# Mutating a minibinder against a bacterial PadR domain

The target is a bacterial transcription regulator PadR N-terminal domain-containing protein.

Target sequence: MKSITRQEEQILLAIHNLGDEAYLITVREKIKDFTGKYFSVGTIYAPLNRLDKLGYLETYYGDANAIRGGKAKKFYRITKQGYDALAEIKEQHDMMWQGLAIPKI

Starting binder, 92 residues: SALEEAKRILERLKAQGKLGIMEDYFRDAENPENKRRFTALAAENGYSDPDEFLVDLNVAAEAVDPKLAARRKRGAEEAAEGERRRERRRQQ

Predicted complex (target, then binder):
């Protein structure tokens, strides 16, 4: 599996949480909801394109959300390989956090 | 269809010499002048949200204008490279 950035991980998680409503604008909004971070449209295209090239995303033109005018929208769906990548990251994260007691006063 | 409408708008902007307004906003949407100009252009074309307008135009460009699509891809790669360079500096 190719290494992905934290930004790319956040994008995959956003797409998962959006279901059939995941296109660039909704993905950006979901990431902002999760993290408070804002992306311009121009800056989020590169990580989306890379995740697609890695086979962690697939794209389709959406009748699935016709209320939003979905025929013009390029929707994203996370693939099995994308879920496998997330599972590996979560396993590594859980190992690194194991046993951490964050000090409190 | 929404895709066919976006294609017609893109062709009209190209004929009017206004693609530069779109390209400026794509490269730097935080620039207030770029944002103002493209927001006005979006409103003229029925979009209250300039980012929705830009996304629809990019889908249309992928369908009909490979030179414009290539410029967008290169711009996105440049933005990503800049972010990677900033990340490397933070780690040194």
């Amino acid at each position: 599996m190719k290494s992905i950035t934290r930004q790319e991980e956040q994008i995959l998680l956003a797409i998962h949480n959006l279901g059939d409503e995941a296109y660039l604008i909704t993905v950006r909004e979901k990431i902002k909801d999760f993290t408070g971070k804002y992306f311009s449209v121009g800056t989020i295209y590169a990580p989306l394109n890379r995740l697609d090239k890695l086979g962690y995303l697939e794209t389709y033109y959406g009748d699935a959300n016709a209320i939003r005018g979905g025929k013009a929208k390029k929707f994203y769906r996370i693939t099995k390989q994308g879920y496998d990548a997330l599972a590996e990251i979560k396993e590594q994260h859980d190992m690194m956090w194991q046993g951490l007691a964050i000090p409190k006063i | 269809s929404a895709l066919e409408e976006a294609k017609r708008i893109l062709e009209r902007l190209k004929a009017q010499g206004k693609l530069g307004i779109m390209e400026d906003y794509f490269r730097d949407a935080e620039n207030p002048e770029n944002k103002r100009r493209f927001t006005a252009l979006a409103a003229e074309n029925g979009y209250s949200d300039p980012d929705e307008f830009l996304v629809d135009l990019n889908v249309a460009a992928e369908a009909v204008d490979p030179k414009l699509a290539a410029r967008r891809k290169r711009g996105a790669e440049e933005a990503a490279e800049g972010e990677r360079r900033r990340e490397r500096r933070r780690q040194q």

Every structure and binding outcome here is computed rather than measured.

## Round 1: G75L+A80E

In the binder's fifth helix, G75 has no steady contact and A80 grazes the target's A46. Is G75L+A80E a predicted gain, a loss or neutral?

A large gain, and it becomes the current lead. E80 packs on A46 and forms a salt bridge with the target's R50, a plausible source of the improvement. L75 makes no steady contact, but replacing glycine may stabilize the helix, so neither mutation can claim sole credit.

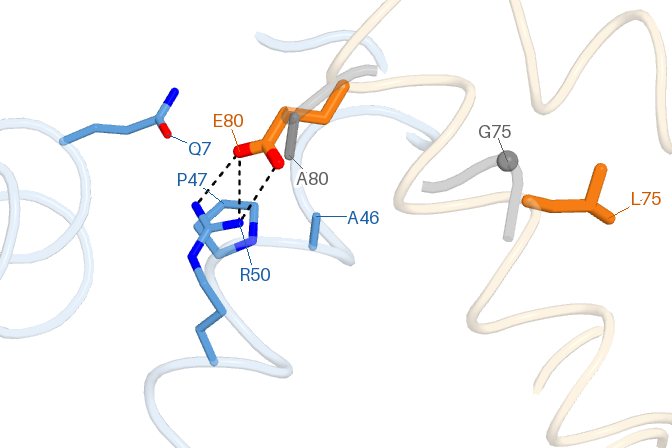
A80E and G75L with target Q7, A46, P47 and R50, showing old side chains in gray, new ones in orange and target residues in blue. In every panel, a dashed line is a polar contact in that particular model; the text goes by what most predictions agree on, which may be fewer bonds.

## Round 2: L3E+E83K

Binder L3, in the first helix, brushes the target's A72, while E83, in the fifth, rests on its T43. What happens to predicted binding with L3E+E83K?

It deteriorates. E3 has no steady partner, K83 stays on T43, and the bridge from E80 to R50 disappears. Added positive charge may disturb that pairing.

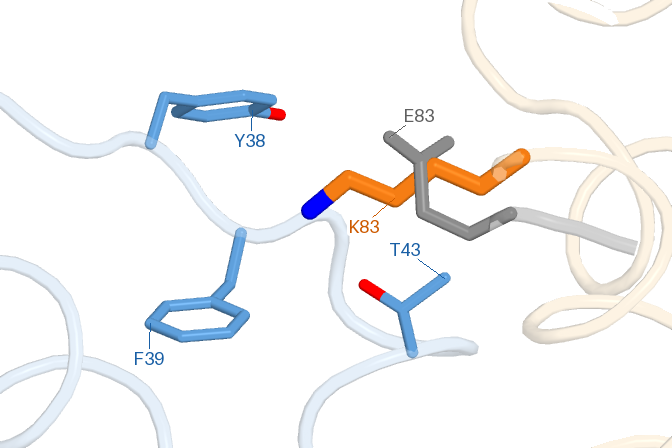
E83K with target Y38, F39 and T43.

## Round 3: E62N+A79E

Binder E62, in the fourth helix, hydrogen-bonds to the target's Y61 and pairs with its K74. A79, in the fifth, lies against target G42 and T43. Does E62N+A79E make a better or a worse binder?

A far worse one, by prediction, with no reliable binding arrangement. Asparagine cannot form the salt bridge, and glutamate may be too bulky at 79.

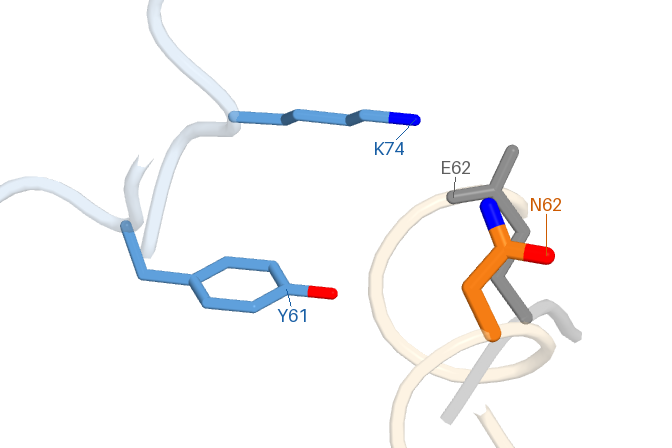
E62N with target Y61 and K74.

## Round 4: L54Y+E83Q

Binder L54, in the fourth helix, packs on the target's V41, and E83 on its T43. Should we expect gain, loss or no change from L54Y+E83Q?

A large predicted loss. Y54 adds contact with target Y45, but Q83 only skims T43, and binder A76 and A79 lose packing. The ring may nudge the fifth helix away.

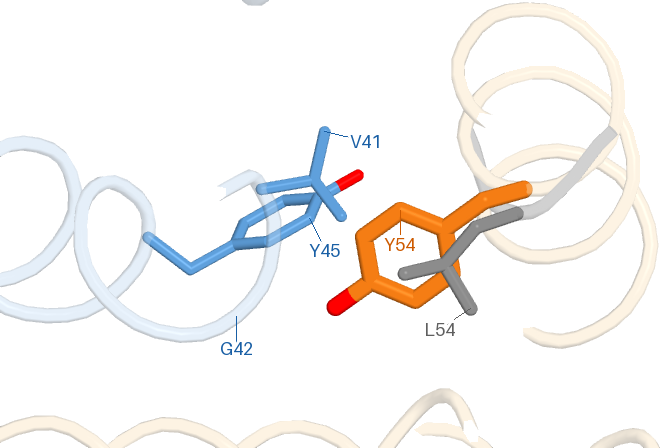
L54Y with target V41, G42 and Y45.

## Round 5: F26N+E80G

Binder F26, in the second helix, covers the target's G42 and Y45, while E80 bridges to its R50. How does binding respond to F26N+E80G?

It probably deteriorates sharply, and the modelled placement becomes uncertain. Removing both a hydrophobic side chain and a salt bridge likely costs too much.

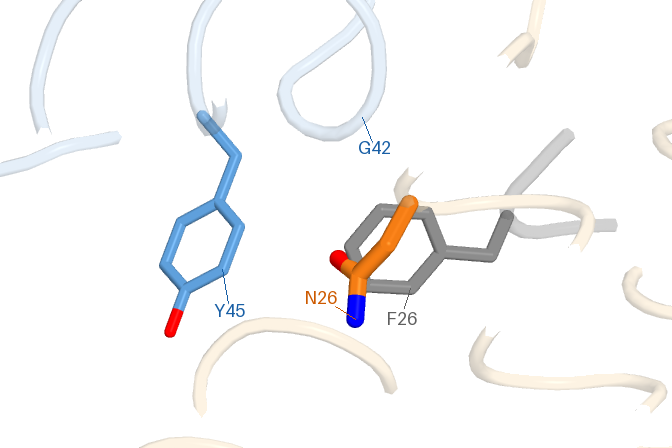
F26N with target G42 and Y45.

## Round 6: A2L+L3I

Binder A2 and L3 both sit lightly against the target's loop residue A72. Would you call A2L+L3I a better or a worse binder?

Worse, the prediction says. L2 reaches target A64 and K71, and I3 packs on A72. These added contacts do not explain the decline.

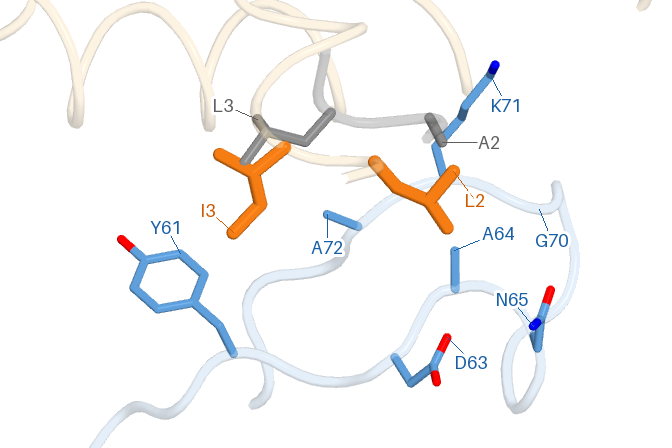
A2L and L3I with target A64, K71, A72 and their neighbors.

## Round 7: L3M+A29L

Binder L3 grazes the target's A72, and A29, in a loop, grazes its S40. Gain, loss or neutral for L3M+A29L?

A large computed loss. M3 reaches target Y61 and L29 packs on S40 and V41, but binder E62 loses its hydrogen bond to Y61. The new packing may shift the binder off better contacts.

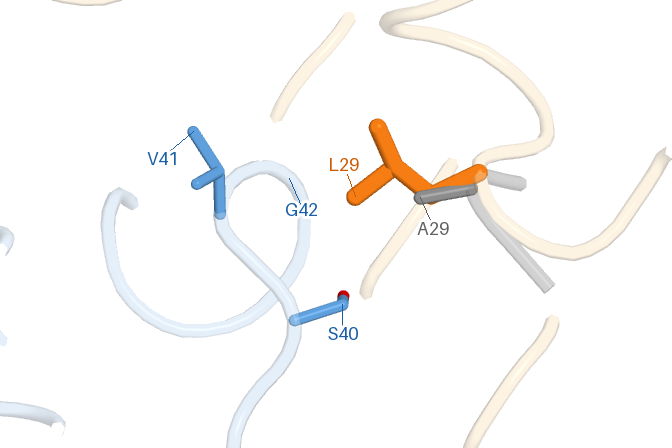
A29L with target S40, V41 and G42.

## Round 8: F26M+D56S

Binder F26 lies on the target's G42 and Y45, and D56, in the fourth helix, pairs with its K73. What does F26M+D56S do to binding?

Binding probably improves, and this becomes the current lead, retaining G75L+A80E. M26 keeps the Y45 contact, and S56 hydrogen-bonds to the target's A72 backbone. Binder Y25, V55 and V59 gain packing, although both D56's and E52's bridges to K73 are gone. A flexible methionine and a small serine may let the surfaces settle together, though their contributions cannot be separated.

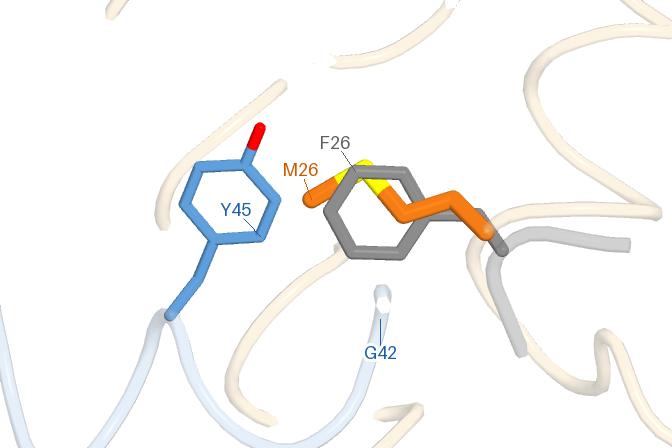
F26M with target G42 and Y45.

## Round 9: A2G+E80A

In the current lead, A2 touches the target's K71, and E80 still pairs with its R50. Is the binder better or worse with A2G+E80A?

It is predicted to be worse. The G2 backbone hydrogen-bonds to target D63, while A80 only brushes T43 and A46. The missing salt bridge is a likely cost.

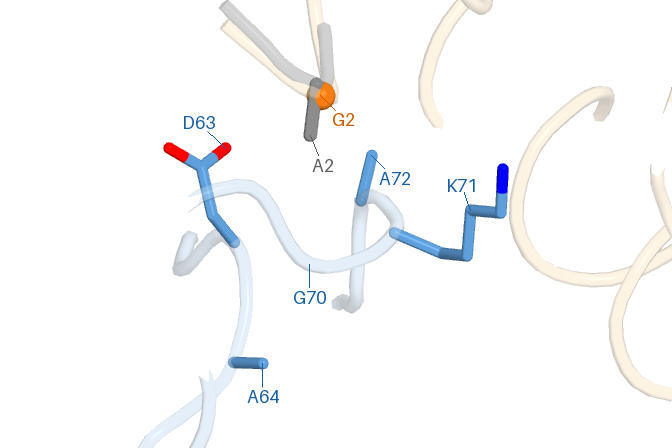
A2G with target D63, K71, A72 and their neighbors.

## Round 10: A29K+A79V

Binder A29 skims the target's S40 and V41, and A79 sits against its G42. Would you label A29K+A79V a gain, a loss or neutral?

A large predicted loss, without a dependable pose. Both alanines face the start of a target helix, where larger side chains may not fit.

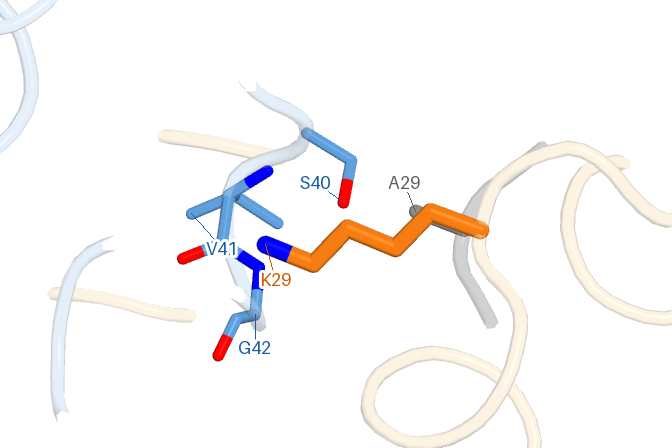
A29K, laid onto the earlier design's pose, with target S40, V41 and G42.

## Round 11: A2I+A29Q

Binder A2 rests on the target's K71, with A29 just reaching its S40 and V41. Where does A2I+A29Q take binding?

Steeply down, by prediction. I2 packs on target D63 and G70 through A72, and Q29 hydrogen-bonds to S40 and the V41 and G42 backbone. Binder Y25 loses its contact with V41, but the contacts leave the size of the drop unexplained.

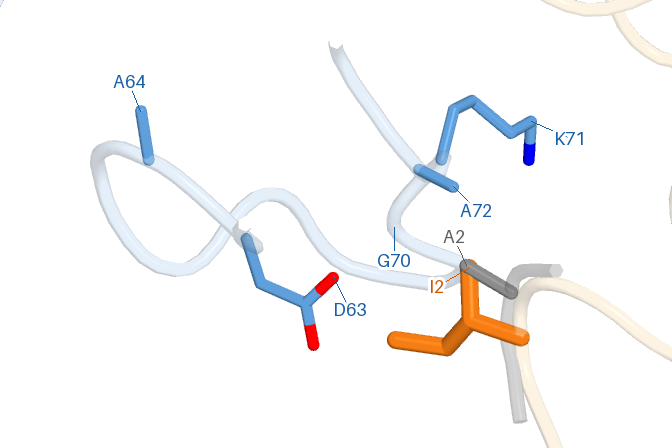
A2I with target D63, G70, K71 and A72.

## Round 12: E62A+A79Q

Binder E62 engages the target's Y61 and K74, and A79 meets its G42. Can you judge whether E62A+A79Q makes a better or a worse binder?

A much worse one is expected, and no convincing complex emerges. Alanine offers neither charge nor a side-chain hydrogen bond, and glutamine may crowd G42.

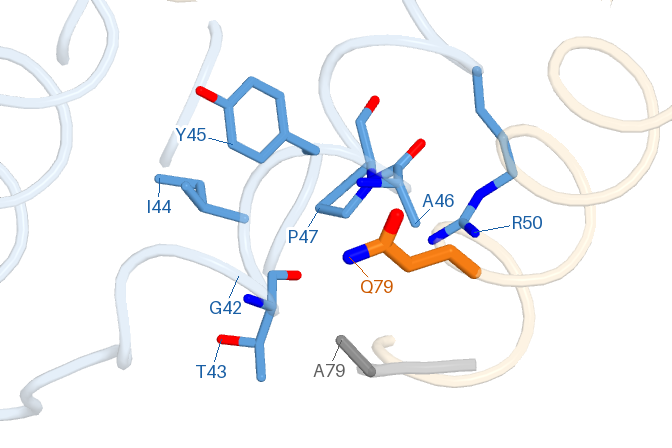
A79Q, laid onto the earlier design's pose, with target G42, T43, A46 and their neighbors.

## Round 13: E30S+E62Q

Binder E30, in a loop, brushes the target's Y38 and S40, while E62 holds its Y61 and K74. Is E30S+E62Q a gain, a loss or neutral?

A large modelled loss. S30 has no steady contact, and Q62 keeps only a hydrogen bond to K74. Glutamine has glutamate's length, which suggests that charge matters, although E30S may contribute.

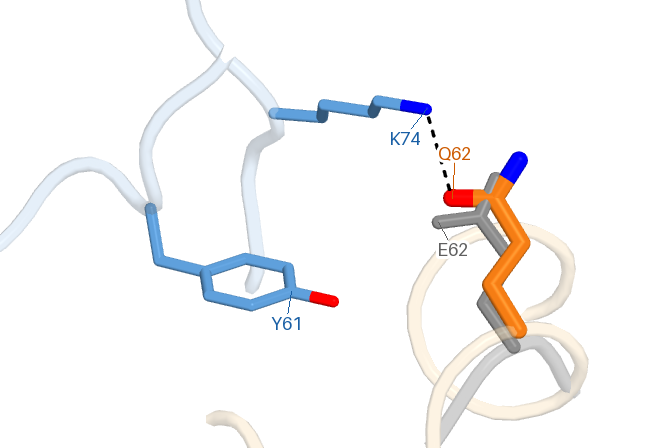
E62Q with target Y61 and K74.

## Round 14: Y25V+S56I

Binder Y25, in the second helix, packs on the target's V41, and S56 bonds to its A72 backbone. What becomes of binding with Y25V+S56I?

It probably falls sharply, and the pose is in doubt. Valine may not reach V41, and isoleucine lacks serine's hydroxyl.

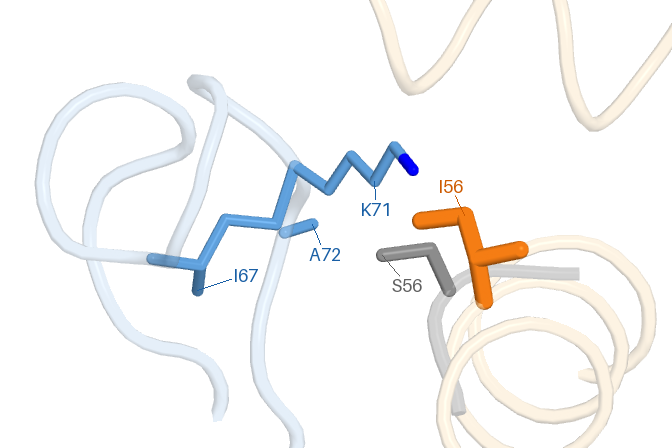
S56I with target I67, K71 and A72.

## Round 15: L54F+V59M

In the binder's fourth helix, L54 touches the target's V41, and V59 nestles among its Y61, A72, K73 and K74. Better or worse with L54F+V59M?

Far worse, as computed. F54 adds Y45, but M59 loses K74, and binder E62 loses its Y61 hydrogen bond and K74 packing. The extra bulk may displace this helix.

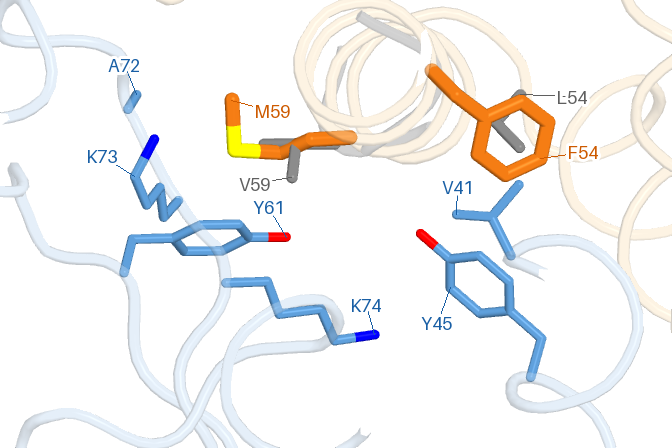
V59M and L54F with target V41, Y45, Y61 and A72 through K74.

## Round 16: E62D+E80R

Binder E62 and E80 pair with the target's K74 and R50, respectively. Does E62D+E80R count as a gain, a loss or neutral?

A large predicted loss. D62 keeps its salt bridge but loses the Y61 bond, presumably for lack of reach. R80 packs on target A46 and P47, but its positive charge probably repels R50.

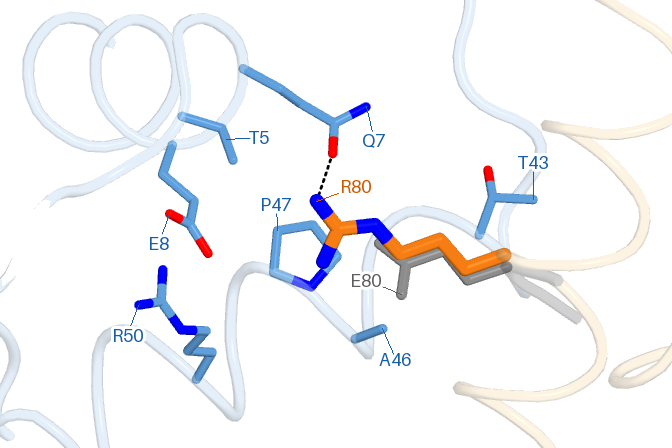
E80R with target A46, P47, R50 and their neighbors.

## Round 17: D51N+V59H

Binder D51, in the fourth helix, pairs with the target's R28 and touches its V41, while V59 packs between target Y61 and A72 through K74. How does binding fare with D51N+V59H?

It probably deteriorates greatly, with no trustworthy pose. Asparagine gives up the charge, and histidine may be too large or polar for valine's place.

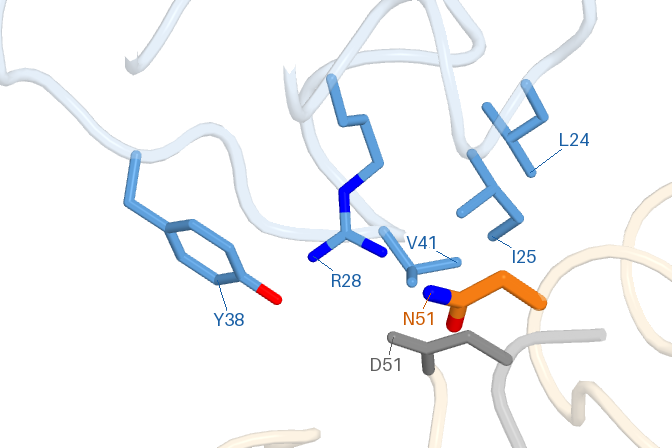
D51N with target L24, I25, R28, Y38 and V41.

## What this target wants from a binder

The best design comes from round 8 and carries F26M+D56S+G75L+A80E. It is predicted to bind far better than the start, with a confidently modelled interface.

Final sequence: SALEEAKRILERLKAQGKLGIMEDYMRDAENPENKRRFTALAAENGYSDPDEFLVSLNVAAEAVDPKLAARRKRLAEEAEEGERRRERRRQQ

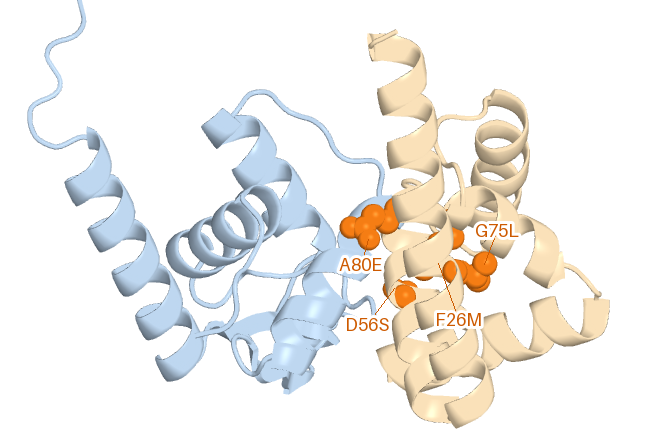
The final complex, with the target in pale blue, the binder in pale orange and side chains that differ from the start as orange spheres.

Mutations always came in pairs, so each position's preference is an inference. The predictions favor acidic binder residues facing the target's basic ones: D51 at R28, E62 at K74 and E80 at R50. At 62, glutamate seems to supply both the charge and the reach to bond with Y61.

They also favor moderately sized hydrophobic side chains: binder M26 on target Y45, L54 on V41, and V59 beside Y61. Binder Y25 adds packing on V41, and the small hydroxyl of S56 suits the target's A72 backbone. Binder E52, V55, N58 and A76 support the interface but are never varied.

The predictions argue against enlarging binder A29 or A79, placing rings at 54, adding bulk at 59, or putting positive charge at 80 or 83. No variant at 2 or 3 improves on the lead either, and extra contacts alone are a poor guide to predicted binding.